The starting design was a 116-residue nanobody (VHH), modelled against a largely helical surface of a TetR-like C-terminal domain-containing protein from Gammaproteobacteria.

Target sequence: KDAHQVLFELAYCYHDFAQKHPYRWQLVFEHNMNGAELPEWHAKRIDGMTGMLESLLAQIAPHRTESEVLQASRVLWSGVHGITLLSVDDKFFSSEPIDGKELIDNLISNYLISW

Starting design: QVQLVESGGGLVRTGGSLRLSCAASGSIPSDYIWKWYRQAPGLQREWIATIFDSGRAYYASSVEGRFTGSRENEETVYLYLNNLEPEDTAVYYCEVILYGKKASYWGQGTQVTVSS

Modelled complex:
């Protein structure tokens, strides 16, 4: 399957998961341990997801250095996560309705065209 | 080199349905992504659906559950608009895009008008 299509699908699915199951989403992705150590299974899940994103970006742009791929992965992860968090919490603070998935589509589309 | 033509728009009453088509001038390779957008009077163009080569589709929240995108073949996709409301009044556009080569093609749009 094309890496660009996988990237968009994962981002749409991430947002949909958070909207439909906000407490499960918060447990996995927004967990605050209040000083407690993070369980190994939790850390491995996060590592697996970030590794997948890095792998997709490397496939999309094989000419990019490892450092550039890592930077891009952090930008996109942070952007998608941030949009999703604001969407779940209804914190865009706008007089007009805002669709988090539309913002995610816009972010990834513009990033891939520019990058 | 690729031309897209949207069709199927028209005037329909609230609660009605329409089927929009987007037809390409030739076969579109499977690594292109098909998208639907709309632009209502006085508003910015908004993304409403992405249709992947597998036929799976994802939708903006404003249309999810009412609109369905489907892939007919390498040249044509559809957007089924159900339970239409006046807020759905817009020009509807399709796009095919290949991000790896930064190649994007747009249709001229088809008008959908939903009367109360």
């Amino acid at each position: 399957k094309d890496a660009h299509q996988v990237l968009f699908e994962l981002a749409y699915c991430y947002h949909d998961f958070a909207q439909k199951h906000p407490y499960r989403w918060q447990l996995v992705f927004e967990h605050n341990m209040n000083g407690a150590e993070l369980p190994e299974w939790h850390a491995k899940r996060i590592d697996g997801m970030t590794g997948m994103l890095e792998s997709l970006l490397a496939q999309i742009a094989p000419h990019r250095t490892e450092s550039e791929v890592l930077q891009a992965s952090r930008v996109l992860w942070s952007g998608v996560h941030g949009i999703t968090l604001l969407s779940v919490d209804d914190k865009f603070f706008s007089s007009e309705p805002i669709d988090g998935k539309e913002l995610i589509d816009n972010l990834i589309s513009n990033y891939l065209i520019s990058w | 080199q690729v031309q897209l033509v949207e069709s199927g728009g028209g005037l329909v009453r609230t609660g009605g349905s329409l089927r929009l088509s987007c037809a390409a001038s030739g076969s579109i390779p499977s690594d292109y992504i098909w998208k639907w957008y709309r632009q209502a009077p006085g508003l910015q163009r908004e993304w409403i659906a992405t249709i992947f080569d597998s036929g799976r589709a994802y939708y903006a929240s404003s249309v999810e559950g009412r609109f369905t995108g489907s892939r007919e073949n390498e040249e044509t996709v559809y957007l089924y608009l159900n339970n239409l409301e006046p807020e759905d009044t817009a020009v509807y556009y399709c796009e095919v895009i290949l991000y790896g080569k930064k190649a994007s093609y747009w249709g001229q749009g088809t008008q959908v008008t939903v009367s109360s």

All structures were computed, and every verdict on binding was predicted from them rather than measured. Numbering is sequential along each chain and follows no antibody scheme.

In the binder's CDR2, Thr50, Phe52, Arg56 and Tyr58 lay along the target helix bearing Gln5, Phe8, Glu9 and Tyr12. Lys35 in CDR1 formed a salt bridge with target Asp105 and a hydrogen bond with Ser109, while Tyr99 in CDR3 reached from target His4 and Phe8 to Ser109, Leu112 and Ile113. Framework Trp47 rested against target Tyr12, Lys101, Glu102 and Asp105. This design was the first reference, the running best against which variants were compared.

Round 1 combined F52Y in CDR2 with Y99W in CDR3, and predicted engagement of the target waned. Both original rings had touched target Phe8, and binder Tyr99 had hydrogen-bonded to target Ser109. The added hydroxyl or the larger indole may have fitted poorly, but the variant could not be placed reliably and was dropped.

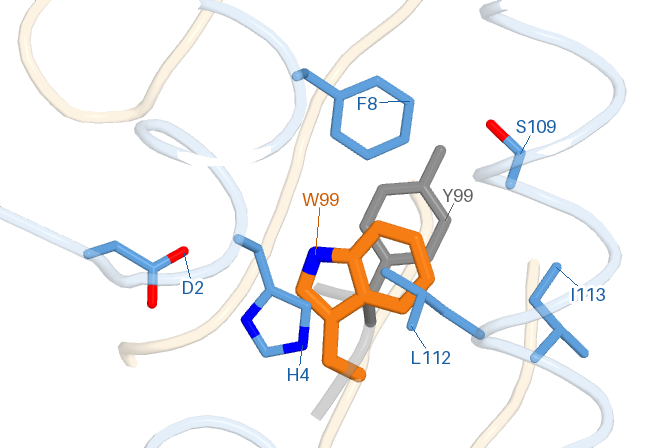
Y99W is shown near target His4, Phe8 and Ser109, with the old side chain gray, the new one orange and target residues blue. Dashes in these pictures mark polar contacts in a single prediction; the text counts only contacts that most of the models share.

In round 2, K35T in CDR1 and Y58F in CDR2 were predicted to make a poorer binder than the reference, which stood. No dependable pose emerged. Threonine cannot reproduce the salt bridge to target Asp105, nor phenylalanine the hydrogen bond to target Glu9, so either loss could have mattered.

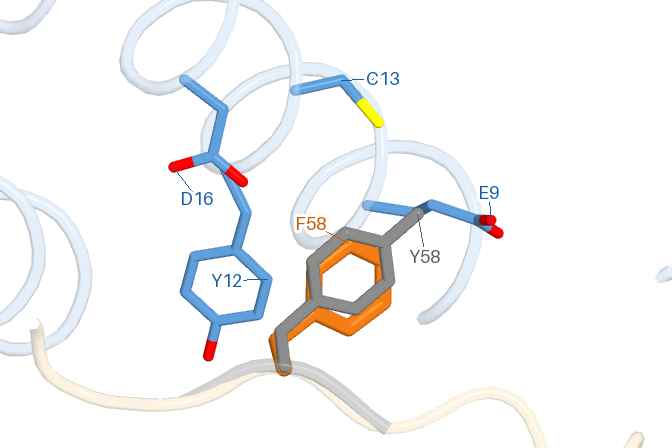
Y58F is overlaid on the earlier pose beside target Glu9 and Tyr12.

Round 3 introduced D31E in CDR1 and Y99R in CDR3, which produced looser predicted binding and were discarded. Binder Asp31 had only grazed target Asp2, making the exchange of a well-packed ring for a charged chain the likelier cause, although the new pose was uncertain.

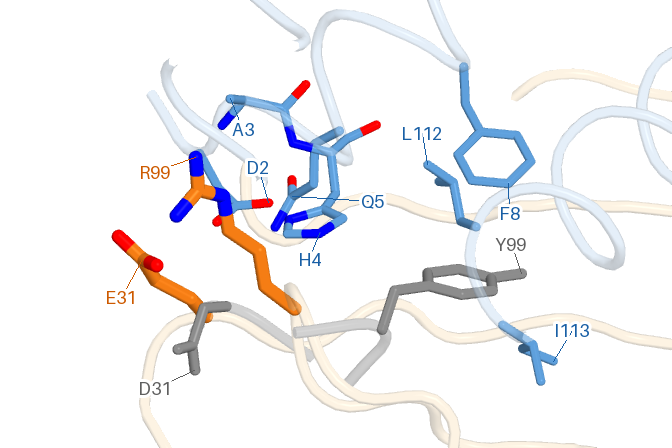
Y99R and D31E are overlaid on the earlier pose near target Asp2, His4, Phe8 and Leu112.

With T50S and D53S in CDR2 and Y99F in CDR3, predicted affinity rose sharply in round 4, and this variant became the reference. Binder Phe99 kept its packing against target His4, Phe8 and Leu112 but left Ser109 and Ile113, the latter now met by binder Ile97. Binder Ser50 hydrogen-bonded to target Asp105 instead of Tyr12, and the bond to target Gln5 passed from the backbone of binder residue 53 to Ser54. A plain phenyl ring may suit the mostly nonpolar patch around target Phe8, but no replacement was tested alone.

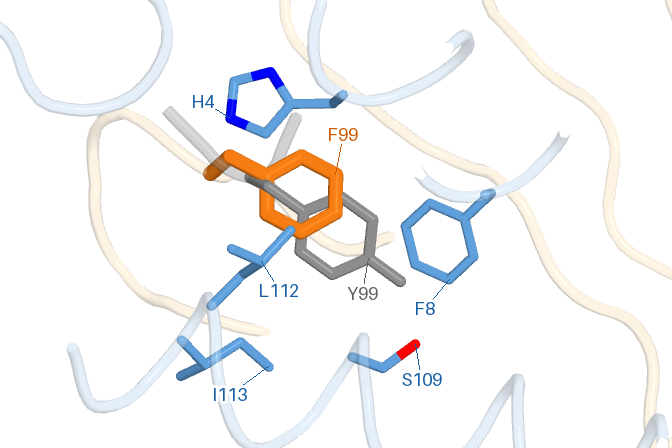
Y99F is shown among target His4, Phe8, Ser109, Leu112 and Ile113.

The round 5 variant, carrying Y58F and Y59S in CDR2, was expected to bind less tightly than the reference and was set aside. Binder Ser59 preserved the backbone hydrogen bond to target Lys101. Binder Phe58 still lay against target Glu9 and Tyr12 but lacked the hydroxyl that had bonded to Glu9. That loss probably outweighed gains elsewhere, including a salt bridge from binder Arg56 to the same glutamate.

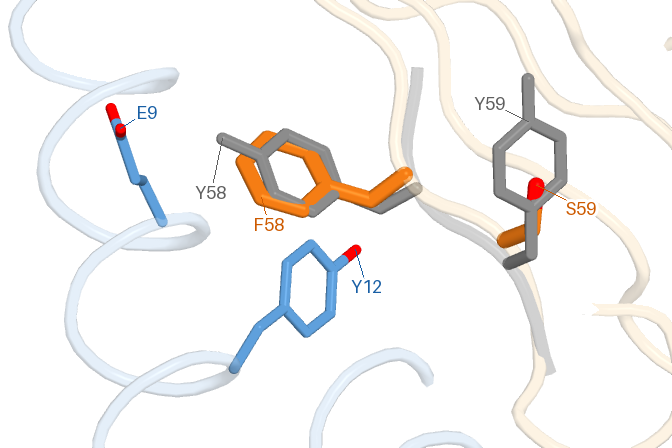
Y58F and Y59S are shown with target Glu9 and Tyr12.

Round 6 brought S50A and R56K in CDR2 together with F99H in CDR3, and modelled engagement fell steeply, leaving the reference in place. The pose was unresolved. Alanine lacks the hydroxyl for bonding to target Asp105, and histidine may be too polar beside target Phe8 and Leu112. Binder Arg56 had made only marginal contact.

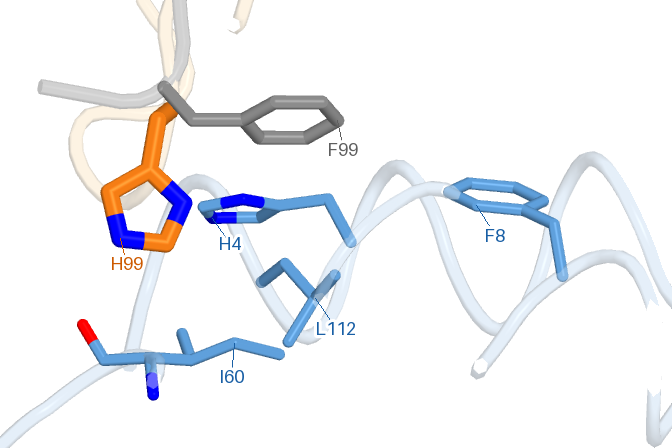
F99H is overlaid on the earlier pose near target His4, Phe8 and Leu112.

In round 7, R56D in CDR2 and I97L in CDR3 were predicted to yield a better binder, and both entered the reference. Where arginine had merely brushed the surface, binder Asp56 formed a salt bridge with target Lys1 and a hydrogen bond with Gln5, despite lying near the like-charged Glu9. Binder Leu97 extended its packing from target Ile113 to Ser109, and binder Trp47 regained target Tyr12. The polar bonds, the broader packing or both could have contributed.

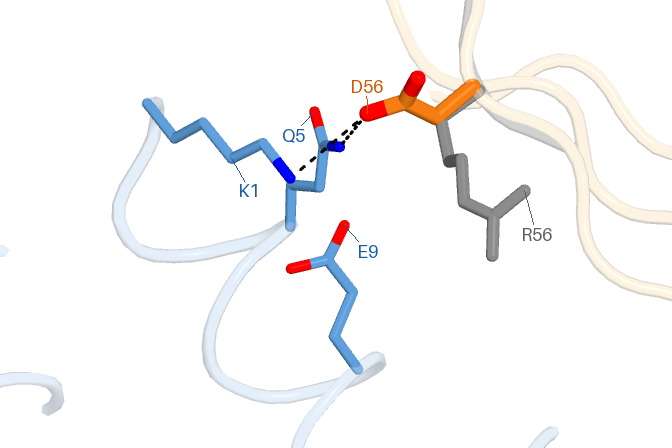
R56D is shown with target Lys1, Gln5 and Glu9.

Round 8 paired Y58I in CDR2 with K102L in CDR3, producing much looser predicted binding, and neither was kept. Binder Ile58 retained target Tyr12 but lost Glu9 entirely. Binder Leu102 still touched target Ile113 but had no amine to bond with the backbone of Trp115. Nonpolar packing apparently could not substitute for these hydrogen bonds.

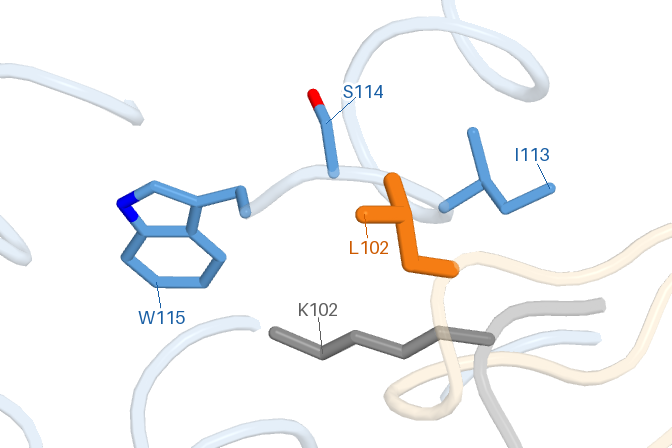
K102L is shown beside target Ile113, Ser114 and Trp115.

With D31Y in CDR1 and Y59Q in CDR2, computed affinity stayed about where it was in round 9, so the reference was retained. Binder Tyr31 gained packing against target Asp2 and His4, perhaps offset by binder Trp47 and Phe52 losing target Tyr12. Binder Gln59 kept the bond to target Lys101, as befits a backbone contact.

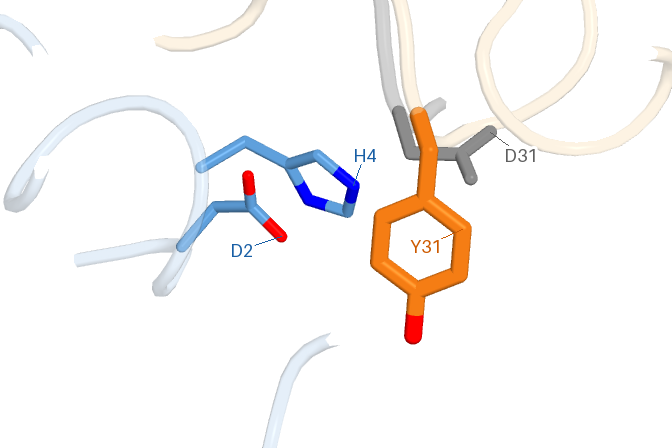
D31Y is shown next to target Asp2 and His4.

The round 10 variant, with Y32N in CDR1 and K101Q in CDR3, was expected to bind about as well as the reference and was not adopted. Neither position made lasting contact with the target before or after, which probably explains the tolerance.

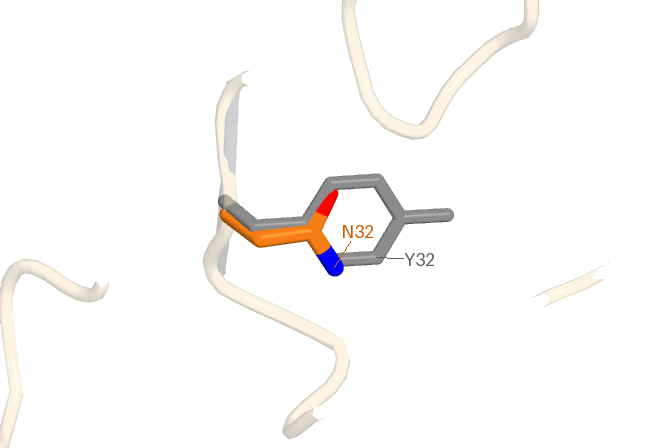
Y32N is shown with no target residue near enough to draw.

Round 11 tested D56P in CDR2 and F99N in CDR3, and predicted engagement weakened greatly. Proline gave up the bonds to target Lys1 and Gln5. Binder Asn99 held target His4 through packing and a backbone hydrogen bond but lost Phe8 and Leu112. The pose shifted, and binder Trp47, Ser50 and Ser54 lost their earlier hydrogen bonds, suggesting that the replaced residues had helped seat the whole interface. The reference stood.

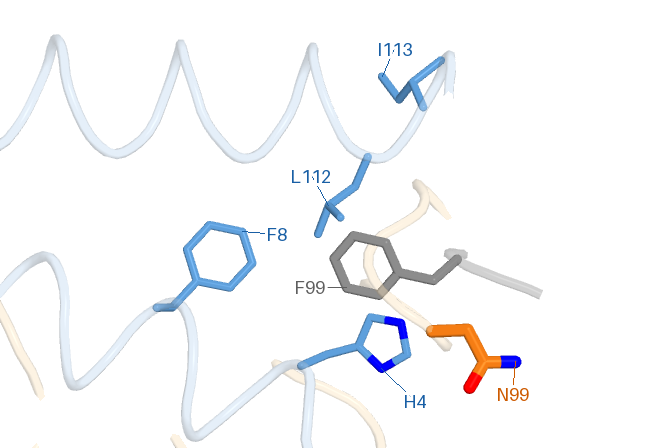
F99N is shown among target His4, Phe8, Leu112 and Ile113.

In round 12, F52S and S54D in CDR2 and K102R in CDR3 were predicted to leave a far poorer binder, and none was carried forward. Binder Asp54 traded a hydrogen bond to target Gln5 for a salt bridge with Lys1, and binder Arg102 bonded to the target backbone at Ile113 and Trp115. Binder Ser52, however, scarcely reached target Gln5, whereas phenylalanine had covered Gln5, Phe8 and Tyr12. Removing that ring plausibly cost more than the new bonds returned.

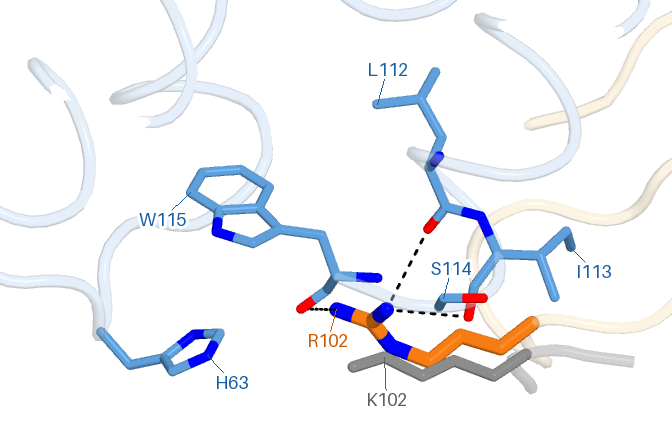
K102R is shown near target Leu112, Ile113 and Trp115.

Round 13 placed S50I, F52M and S54P in CDR2, producing much looser modelled binding, and the reference was unchanged. The replacements removed the serines that had bonded to target Asp105 and Gln5, along with the ring against target Phe8. Any of these losses could have contributed, and there was no trustworthy pose to distinguish them.

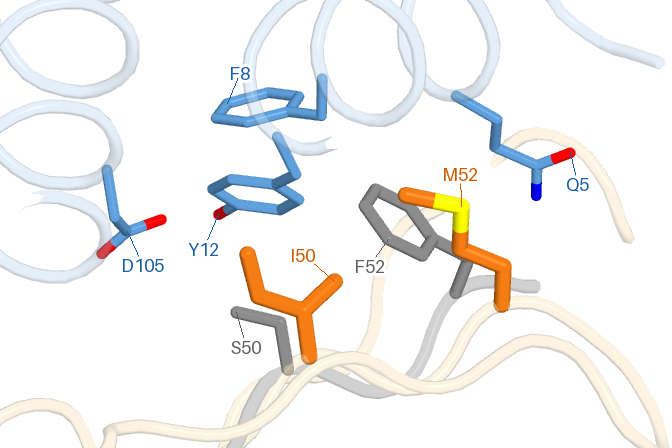
F52M and S50I are shown with target Gln5, Phe8, Tyr12 and Asp105.

With I33V and W34F in CDR1, predicted affinity rose in round 14, and the variant became the reference. Binder Ile33 had touched target Phe8, but neither new residue contacted the target steadily. Elsewhere, binder Tyr58 gained a hydrogen bond to target Gln5, binder Lys102 gained one to the backbone of target Leu112, and binder Asp56 no longer lay close to target Glu9. Binder Ser50 and Phe52 lost target Asp105 and Tyr12, respectively. The smaller side chains may have let the loops resettle, since direct contacts did not explain the gain.

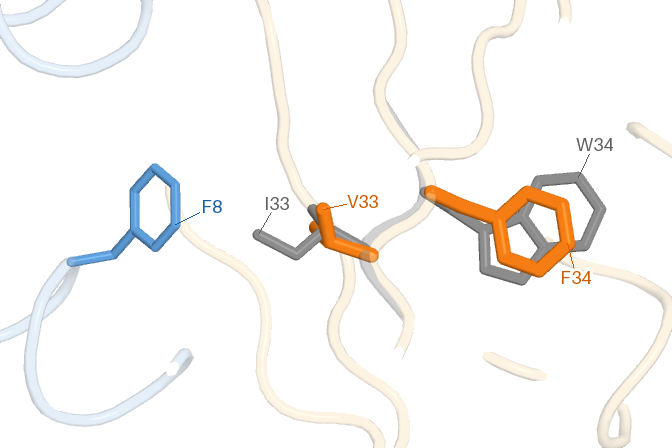
I33V and W34F are shown with target Phe8.

The round 15 variant, bearing K35R in CDR1 and F52Q and Y58M in CDR2, was expected to bind far less tightly than the reference and was rejected. Its placement was uncertain. Arginine kept the charge that had paired with target Asp105, so the loss of both rings along the target helix from Gln5 to Tyr12 seemed the likelier cause.

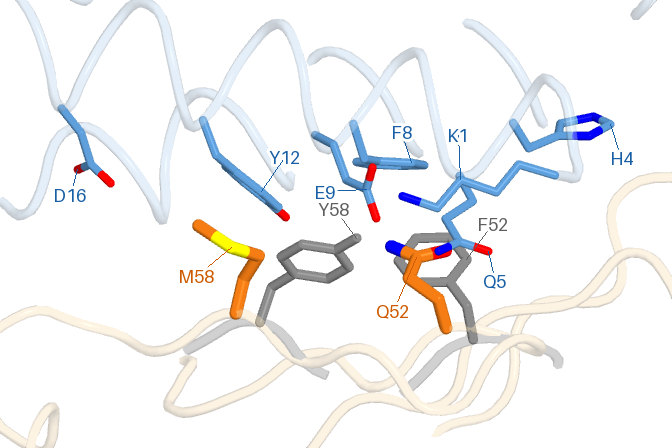
Y58M and F52Q are shown beside target Gln5, Phe8, Glu9 and Tyr12.

Round 16 combined L97F and K102R in CDR3, and computed engagement dropped markedly, so the reference remained. Both residues left the patch around target Ile113. Binder Phe97 lay against target Glu66, Val69 and Leu70, while binder Arg102 paired with target Asp47 near the like-charged Arg74. Because arginine at 102 had stayed at the original site in round 12, the bulkier ring at 97 may have driven the move.

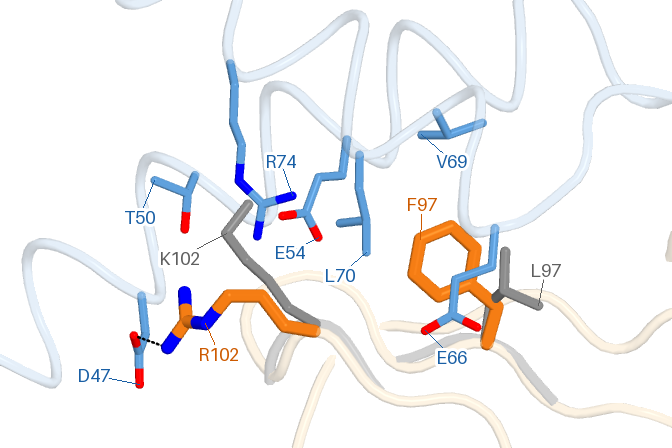
K102R and L97F are shown near target Asp47, Glu66, Val69, Leu70 and Arg74, with the old binder overlaid on the new pose.

The best design overall came from round 14 and carried I33V, W34F, T50S, D53S, R56D, I97L and Y99F. Its interface was modelled with confidence, and it was predicted to bind far better than the start.

Final design: QVQLVESGGGLVRTGGSLRLSCAASGSIPSDYVFKWYRQAPGLQREWIASIFSSGDAYYASSVEGRFTGSRENEETVYLYLNNLEPEDTAVYYCEVLLFGKKASYWGQGTQVTVSS

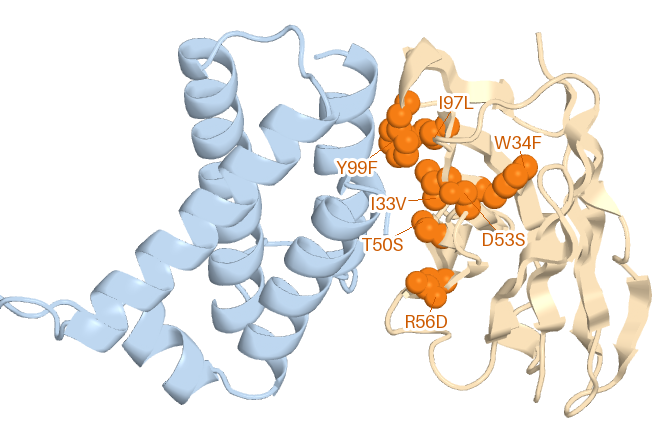
The final complex is shown with the target pale blue, the binder pale orange and the side chains that differ from the start as orange spheres.

Although replacements were always tested in groups, the predictions favored an aromatic core in the binder: Phe99 against target His4, Phe8 and Leu112, Phe52 against target Gln5 and Phe8, and Tyr58 on target Tyr12 with its hydroxyl available to Glu9. Around this core they favored an aliphatic Leu97 against target Ser109 and Ile113, a positive Lys35 opposite target Asp105, a donor such as Lys102 for the target backbone at Leu112 and Trp115, and short polar residues at 54 and 56 for target Gln5. Framework Trp47 supplied further packing, and framework Glu64 paired with target Lys101. Binder positions 31, 32, 59 and 101 tolerated change, and smaller hydrophobic residues were favored together at 33 and 34. The variants to avoid, by these predictions, were those with polar or larger side chains at 99, departures from phenylalanine at 52 or tyrosine at 58, a ring at 97, or proline at 54 or 56.